Side-chain swaps in a helical minibinder against TusD

A binder for this site on the sulfurtransferase TusD, from Pseudidiomarina aestuarii, has to cover aromatic and small aliphatic side chains while accommodating the polar groups around them. Burying the greasy part pays, but stripping water from a polar group without offering it a partner costs energy. All structures and binding effects described here are predictions, however reasonable they sound, and none has been measured.

Target: MAALVLALHQSLDEGVPLQQSSLLAYHYAQAALLSGHQILQVFFYQDAVQLARCDLHDPLLKTTQQLWQQLAQQHDFDLVYCATIAEREFGLQREDIAVGFIGAGVTEFAQAAARANRVLQF

Starting binder: MSILEEIAIAEKKFLELIKSAKSEEEREYVYHLYQEYFSAELQELVEKMKNSKNKEELEKAEEEFAQAFKQFYKIRRLLMEIFEELNKQDKKN

The predicted pose of the binder on its target:
């Protein structure tokens, strides 16, 4: 049993690589939880902060967001987006963020990583 | 040598490697090597945070992790941009 933190950085543009990267990370998280590991936090960084938006229009991206929200609620871990990146790069304010996502910074992610056994990046 | 200086040296080496790679497969290999380097360095910083003896050491190690994390992802993004541009050029030849 290991405590994990996951960091997602991949762009959420309408391309196939974006969908695959985020969904790959989700399937990893699901498998890790089924194997008896613990997830402390999933951190959405760089372009991945856009998965936290409340106004997603692409049905596949909306489904991916909902899968993360359900998994986090079910297993009681945090979905955290980098608020600095969200604001500075994408103009996202708190009201632009979906329920279930917490704004924080890289320093707060470091604190979560210090409690974990592994930091995984996607 | 500071963590940022180490990362700057690694950045130059990885940029040289990916630009000199002659095929998509070679560029994928360089990107994979960077990912392994990135993962290993972050994990060493996690161990440093876990082995801190007091609050001041922990806070310093946390800041070091945060600085390295930001820089490693910046380099990763740059490497991916170069990867995609060079592969696109190869497909047009």
């Amino acid at each position: 049993m290991a405590a994990l933190v996951l960091a997602l950085h991949q762009s959420l543009d309408e391309g196939v690589p974006l969908q695959q990267s985020s969904l790959l990370a989700y399937h990893y998280a699901q498998a890790a939880l089924l194997s008896g590991h613990q997830i402390l936090q999933v951190f959405f960084y760089q372009d991945a902060v856009q998965l936290a938006r409340c106004d997603l229009h692409d049905p596949l991206l909306k489904t991916t967001q909902q899968l993360w929200q359900q998994l986090a609620q079910q297993h009681d871990f945090d979905l955290v987006y980098c608020a600095t990146i969200a604001e500075r790069e994408f103009g996202l304010q708190r009201e632009d963020i979906a329920v279930g996502f917490i704004g924080a910074g890289v320093t707060e992610f470091a604190q979560a990583a210090a409690r974990a056994n592994r930091v995984l990046q996607f | 040598m500071s963590i940022l200086e180490e990362i700057a040296i690694a950045e130059k080496k990885f940029l040289e490697l990916i630009k000199s790679a002659k095929s998509e497969e070679e560029r994928e290999y360089v990107y994979h090597l960077y990912q392994e380097y990135f993962s290993a360095e972050l994990q060493e910083l996690v161990e440093k945070m876990k082995n801190s003896k007091n609050k001041e050491e922990l806070e310093k190690a946390e800041e070091e992790f945060a600085q390295a994390f930001k820089q490693f992802y910046k380099i990763r993004r740059l490497l991916m941009e170069i990867f995609e541009e060079l592969n696109k050029q190869d497909k047009k030849n």

The binder begins with its second helix against the target stretch from Ala113 to Gln121. Its third helix lays Phe65, Phe69 and Tyr73 across the adjoining surface. Every swap is in the binder, and each mutant is compared with the parent, meaning the best design so far.

With F38I, Q43M and M49Q, the modelled interface deteriorates sharply, and no reliable pose emerges. In the parent, Phe38 rests on target Gln121, Gln43 hydrogen bonds to the backbone of target Asn117, and Met49 covers target Ala113 and Ala114. Methionine cannot replace that hydrogen bond, and glutamine is a polar cover for methyl groups, so several causes are plausible.

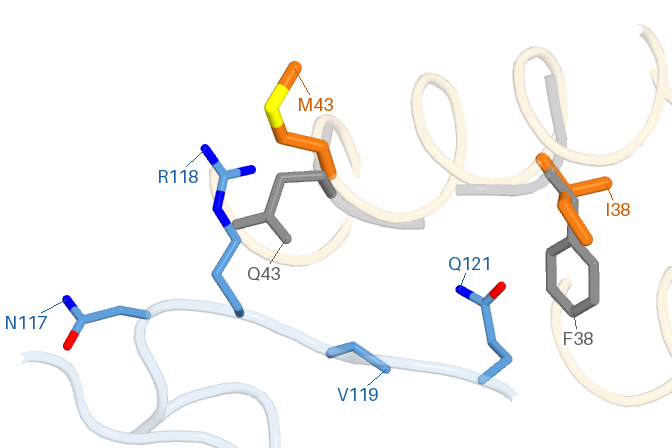
Q43M and F38I laid onto the parent's pose near target Asn117, Arg118 and Gln121, with old side chains gray, new ones orange and target residues blue. The close-ups each come from a single predicted structure, whose polar contacts are dashed; only those that persist from model to model count as bonds in the text.

F38P with A66F is computed to be highly unfavorable, and the binding position becomes uncertain. Proline tends to disrupt a helix, while binder Ala66 already touches target Val106 and may leave no room for a ring. Either swap could be responsible.

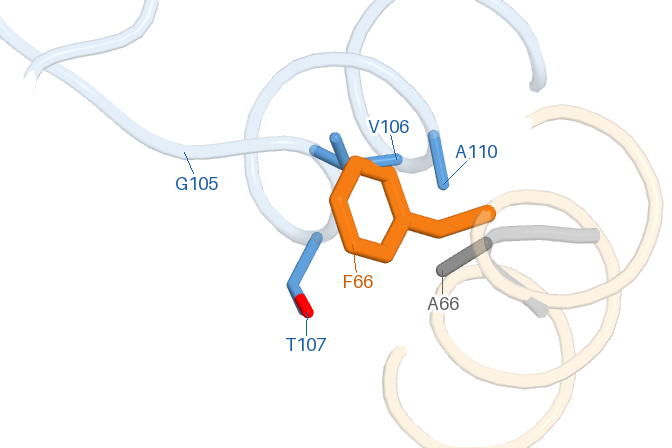
A66F overlaid on the parent's pose beside target Val106, Thr107 and Ala110.

The modelled interface improves with E6Q, K19R and Q43N. Binder positions 6 and 19 make no lasting target contact before or after. The shorter Asn43 still lies against target Arg118, but hydrogen bonds to the backbone of Val119 instead of Asn117, while binder Ser39 loses its bond to target Gln121. The new backbone partner may explain the gain, although Q43N is not tested alone. All three swaps carry forward.

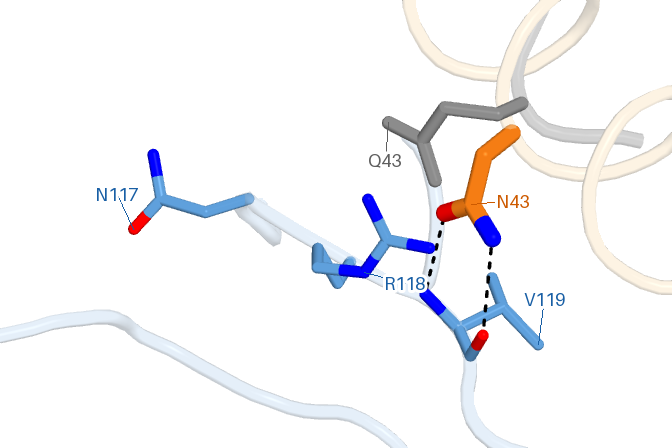
Q43N beside target Asn117, Arg118 and Val119.

Combining F38L, Y73F and K88E is computed to be favorable. Binder Leu38 keeps the contact with target Gln121, and Glu88 stays off the interface. Phe73, like the tyrosine, touches target His9 and Tyr45 and bonds through its backbone to Gln46, but its side-chain packing shifts from Gln46 to Gln121. Binder Val46 now reaches target Val119, and binder Arg77 meets target Gln46. The tyrosine hydroxyl appears dispensable, though the credit cannot be divided. This mutant becomes the parent.

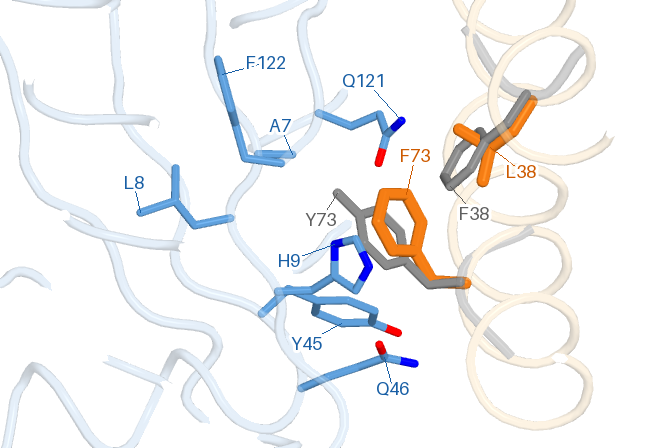
Y73F and F38L with target His9, Tyr45, Gln46 and Gln121.

L42V, K50R and F69W together make the modelled interface deteriorate badly. Binder Val42 packs on target Val119, which leucine only grazed, and Arg50 preserves the bond to the backbone of target Ala116. Trp69 keeps the phenylalanine's target partners and adds Val119 and Gln121. However, binder Phe65 loses target Val119, and binder Asn43 comes off target Arg118. The larger ring may be displacing its neighbors, a reminder that touching more need not mean fitting better.

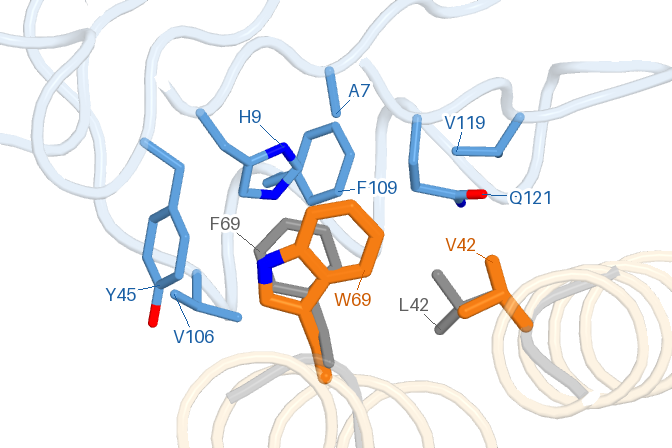
F69W and L42V among target Tyr45, Val106, Phe109, Val119 and Gln121.

For F65V, K70Y and R77A, the computed effect is strongly unfavorable, with no dependable docking geometry. The parent's Phe65 spans target Phe109, Ala110, Ala113 and Val119, probably too much ground for valine. Alanine cannot make Arg77's salt bridges to target Asp47 and Glu89, and tyrosine puts a ring where Lys70 met target Val106. Any of these could contribute.

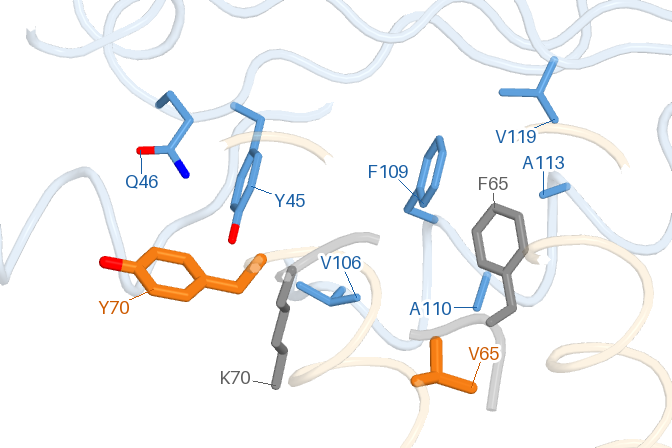
F65V and K70Y near target Val106, Phe109, Ala110 and Ala113.

Pairing A66M with R77Y also makes the modelled interface much worse, leaving the pose unresolved. Again a larger side chain replaces the binder alanine against target Val106, and again the positive charge facing target Asp47 and Glu89 disappears. Crowding and lost salt bridges are both reasonable suspects.

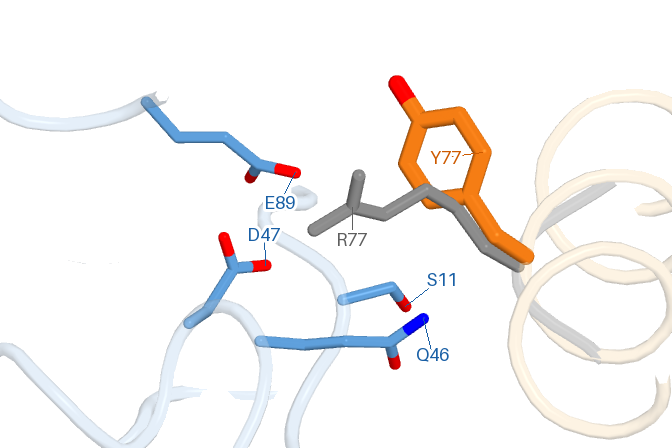
R77Y superimposed on the parent's pose near target Gln46, Asp47 and Glu89.

E62I plus F73M leaves the modelled interface about as good as before. Binder Ile62 touches target Gln111 as glutamate did, and Met73 retains the ring's contacts with target His9, Tyr45 and Gln121, along with the backbone bond to Gln46. Binder Leu42 picks up target Gln121, and binder Arg76 bonds to the backbone of target Phe122. Position 73 apparently need not be aromatic, but the parent stays.

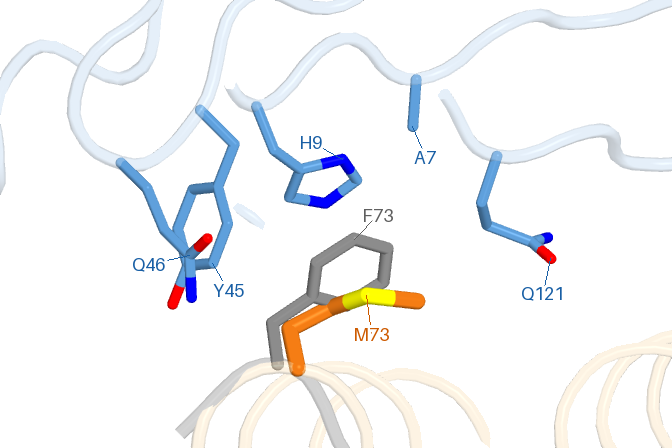
F73M beside target His9, Tyr45, Gln46 and Gln121.

A mutant carrying F69M and K70L is computed to be very unfavorable and cannot be placed with confidence. The parent's Phe69 sits among target Ala7, Phe43, Tyr45, Val106 and Phe109, where a flexible methionine may poorly replace a flat ring. Leucine's effect at binder position 70, next to target Val106, cannot be separated out.

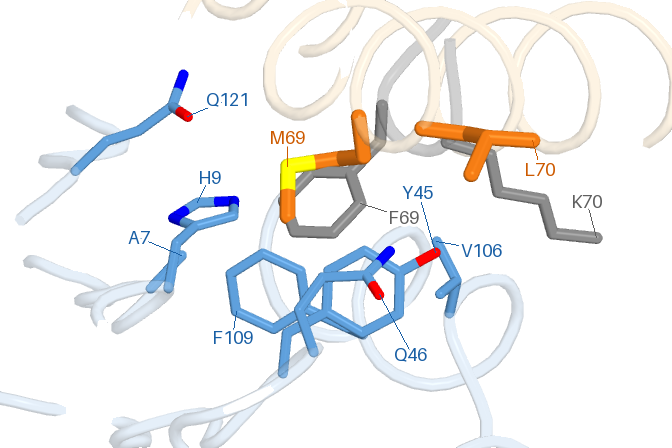
F69M and K70L near target Ala7, Tyr45, Val106 and Phe109.

Under N43I and K70F, the modelled interface deteriorates greatly, and the pose is again uncertain. Isoleucine lacks the amide with which binder Asn43 can engage the backbone of target Val119. Phenylalanine may also be too bulky where binder Lys70 leans on target Val106.

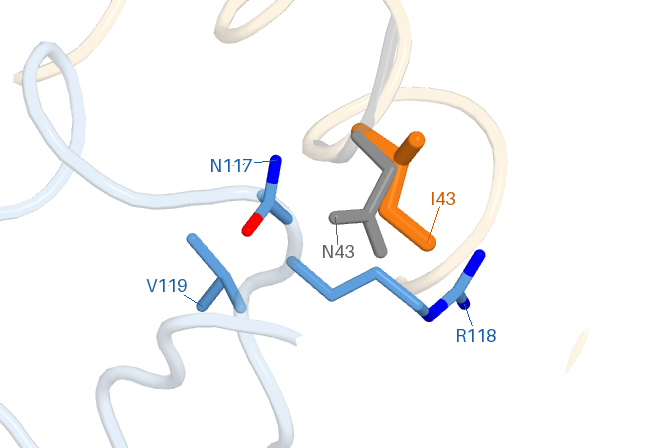
N43I placed on the parent's pose beside target Asn117, Arg118 and Val119.

S39I, K50Y and F69L come out as strongly unfavorable in the computation, without a trustworthy pose. Binder Ser39 only brushed target Arg118, but Lys50 bonded to the backbone of target Ala116, and Phe69 filled the aromatic patch. Losing the lysine's amine or the phenylalanine's ring seems the likelier trouble.

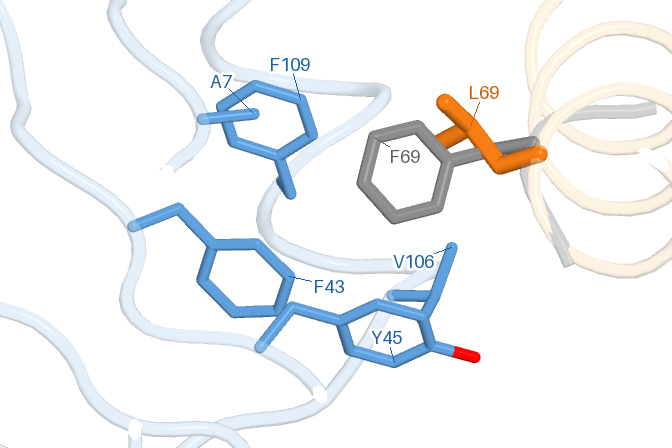
F69L laid onto the parent's pose among target Ala7, Phe43, Tyr45, Val106 and Phe109.

Next come L38A, E62I and K70I, and the modelled interface deteriorates steeply. Binder Ile62 and Ile70 keep their target partners, Gln111 and Val106, but Ala38 hardly reaches target Gln121. Despite some new contacts, binder Val46 loses target Val119, binder Ala66 loses target Val106, and binder Phe73 loses its backbone bond to target Gln46. Since E62I was tolerated in another combination, suspicion falls on the other swaps, particularly the truncation at 38.

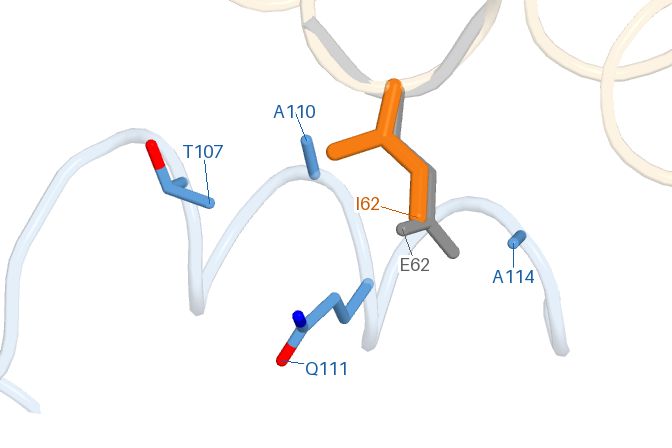
E62I near target Thr107, Ala110, Gln111 and Ala114.

K70I together with E84K improves the modelled interface. Binder position 84 has no stable target contact either way, while Ile70 replaces lysine against target Val106. A compact hydrocarbon plausibly suits that valine better than a long, charged chain, though E84K could contribute indirectly. The result also points further toward L38A as the previous mutant's problem. Both swaps join the parent.

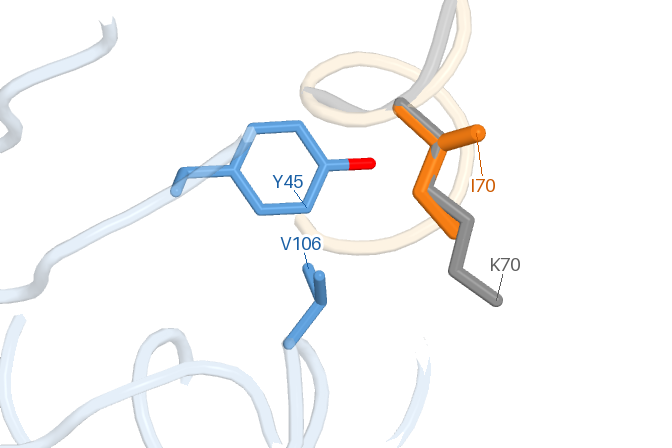
K70I beside target Tyr45 and Val106.

The computed effect of E28L and F83Y is unfavorable. Neither binder position held a steady target contact before; now Leu28 packs on target Pro17, and Tyr83 skims target Val16 and Pro17. Meanwhile binder Phe73 trades target Tyr45 and Gln46 for Gln121, and binder Val46 loses target Val119. Gaining a foothold at the edge may disturb the center.

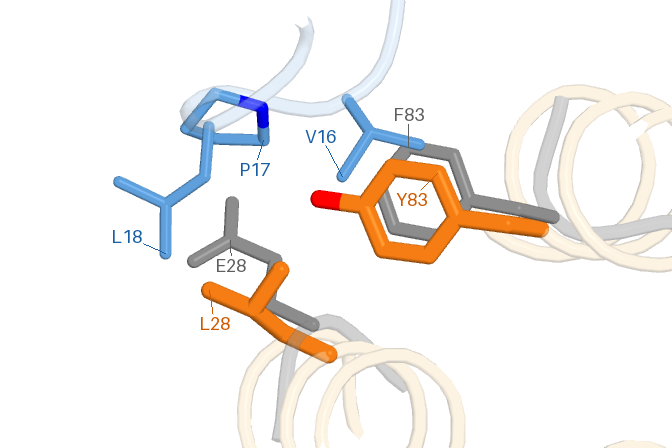
F83Y and E28L near target Val16, Pro17 and Leu18.

When E28L and F83Y are tried with S52A, the modelled interface deteriorates much further below the parent's. Binder Leu28 again meets target Pro17, with Tyr83 barely involved. Binder Phe73 loses target Tyr45, binder Glu62 loses target Gln111, and binder Val46 shifts from target Val119 to Ala113. S52A alone distinguishes this mutant from the previous one, yet it lies in a loop with no steady target contact. Perhaps the serine helps position the helices.

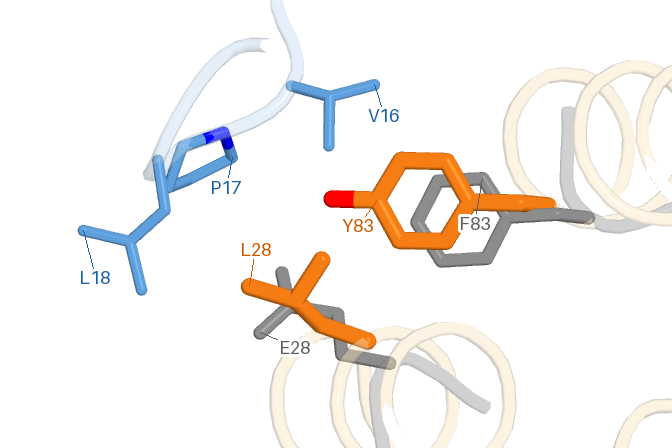
F83Y and E28L in the mutant containing S52A, with target Val16, Pro17 and Leu18.

L58I, E62S and F83L are computed to be severely unfavorable. Binder Ile58 gives up a faint contact with target Ala114, Ser62 only grazes target Gln111 where glutamate packed against it, and position 83 remains uninvolved. Binder Lys50 also loses its bond to the backbone of target Ala116. Serine may be too short, given that isoleucine was tolerated at 62, but the swaps are not separated.

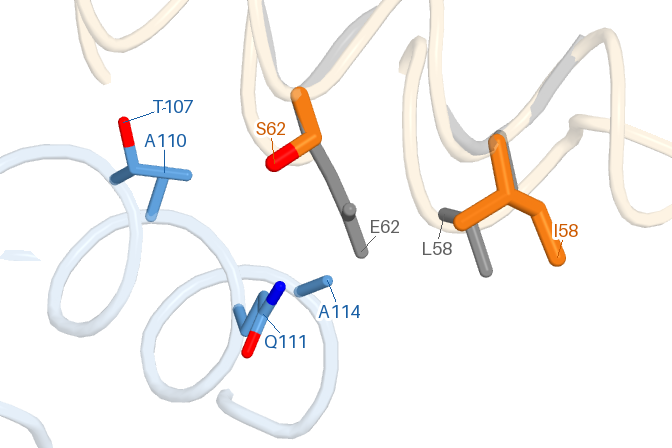
E62S and L58I near target Thr107, Ala110, Gln111 and Ala114.

With F69Y and F73R, the modelled interface deteriorates. Binder Tyr69 gains a hydrogen bond to target His9 but loses target Ala7, while binder Arg73 bonds to target His9 and Gln121. Although other contacts appear, binder Leu38 leaves target Gln121, and binder Asn43 and Val46 both lose target Val119. The new polar bonds may not repay the cost of shedding water and shifting the second helix.

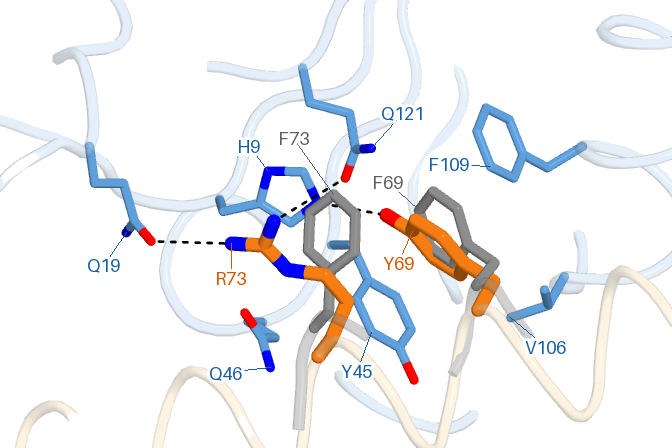
F69Y and F73R among target His9, Tyr45, Gln46, Phe109 and Gln121.

The best design overall carries E6Q, K19R, F38L, Q43N, K70I, Y73F, E84K and K88E. Its modelled interface is confidently placed and much improved over the start.

Final binder: MSILEQIAIAEKKFLELIRSAKSEEEREYVYHLYQEYLSAELNELVEKMKNSKNKEELEKAEEEFAQAFIQFFKIRRLLMEIFKELNEQDKKN

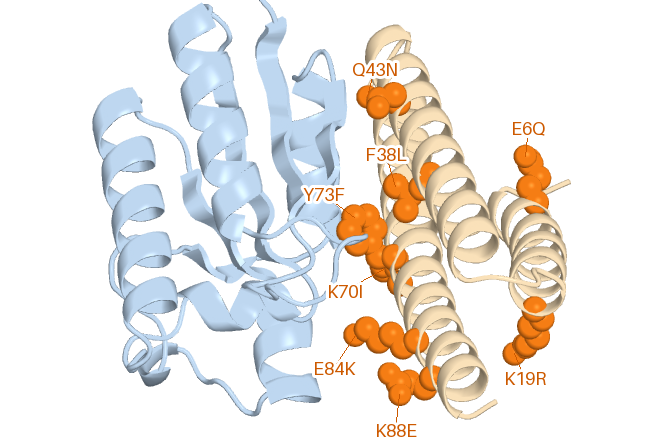
The whole final complex, with the target pale blue, the binder pale orange and side chains that differ from the start as orange spheres.

For this target, the predictions favor a nonpolar center of carefully matched size. Binder Phe65 covers target Phe109, Ala110, Ala113 and Val119, while binder Phe69 fits among target Ala7, Phe43, Tyr45, Val106 and Phe109. Against target Val106, they favor a small Ala66 and a compact Ile70. Position 73 takes phenylalanine, or apparently methionine, over target His9 and Tyr45. On the binder's second helix, Leu38, Val46 and Met49 supply aliphatic cover for target Gln121, Val119 and the Ala113 and Ala114 pair, respectively.

Around that center, the predictions favor polar groups with definite partners. Binder Asn43 and Lys50 bond to the target backbone at Val119 and Ala116, binder Arg76 bonds to target His9 and Gln121, and binder Arg77 pairs with target Asp47 and Glu89.

The things to avoid are inferred mostly from combined swaps, so they remain tentative. In the binder, they are replacing either central phenylalanine at 65 or 69, enlarging 66, putting a ring at 70, shrinking 38 or 62 to a stub, removing the polar groups at 43 or 77, changing Ser52 to alanine, and reaching for target Pro17 at the expense of the central packing.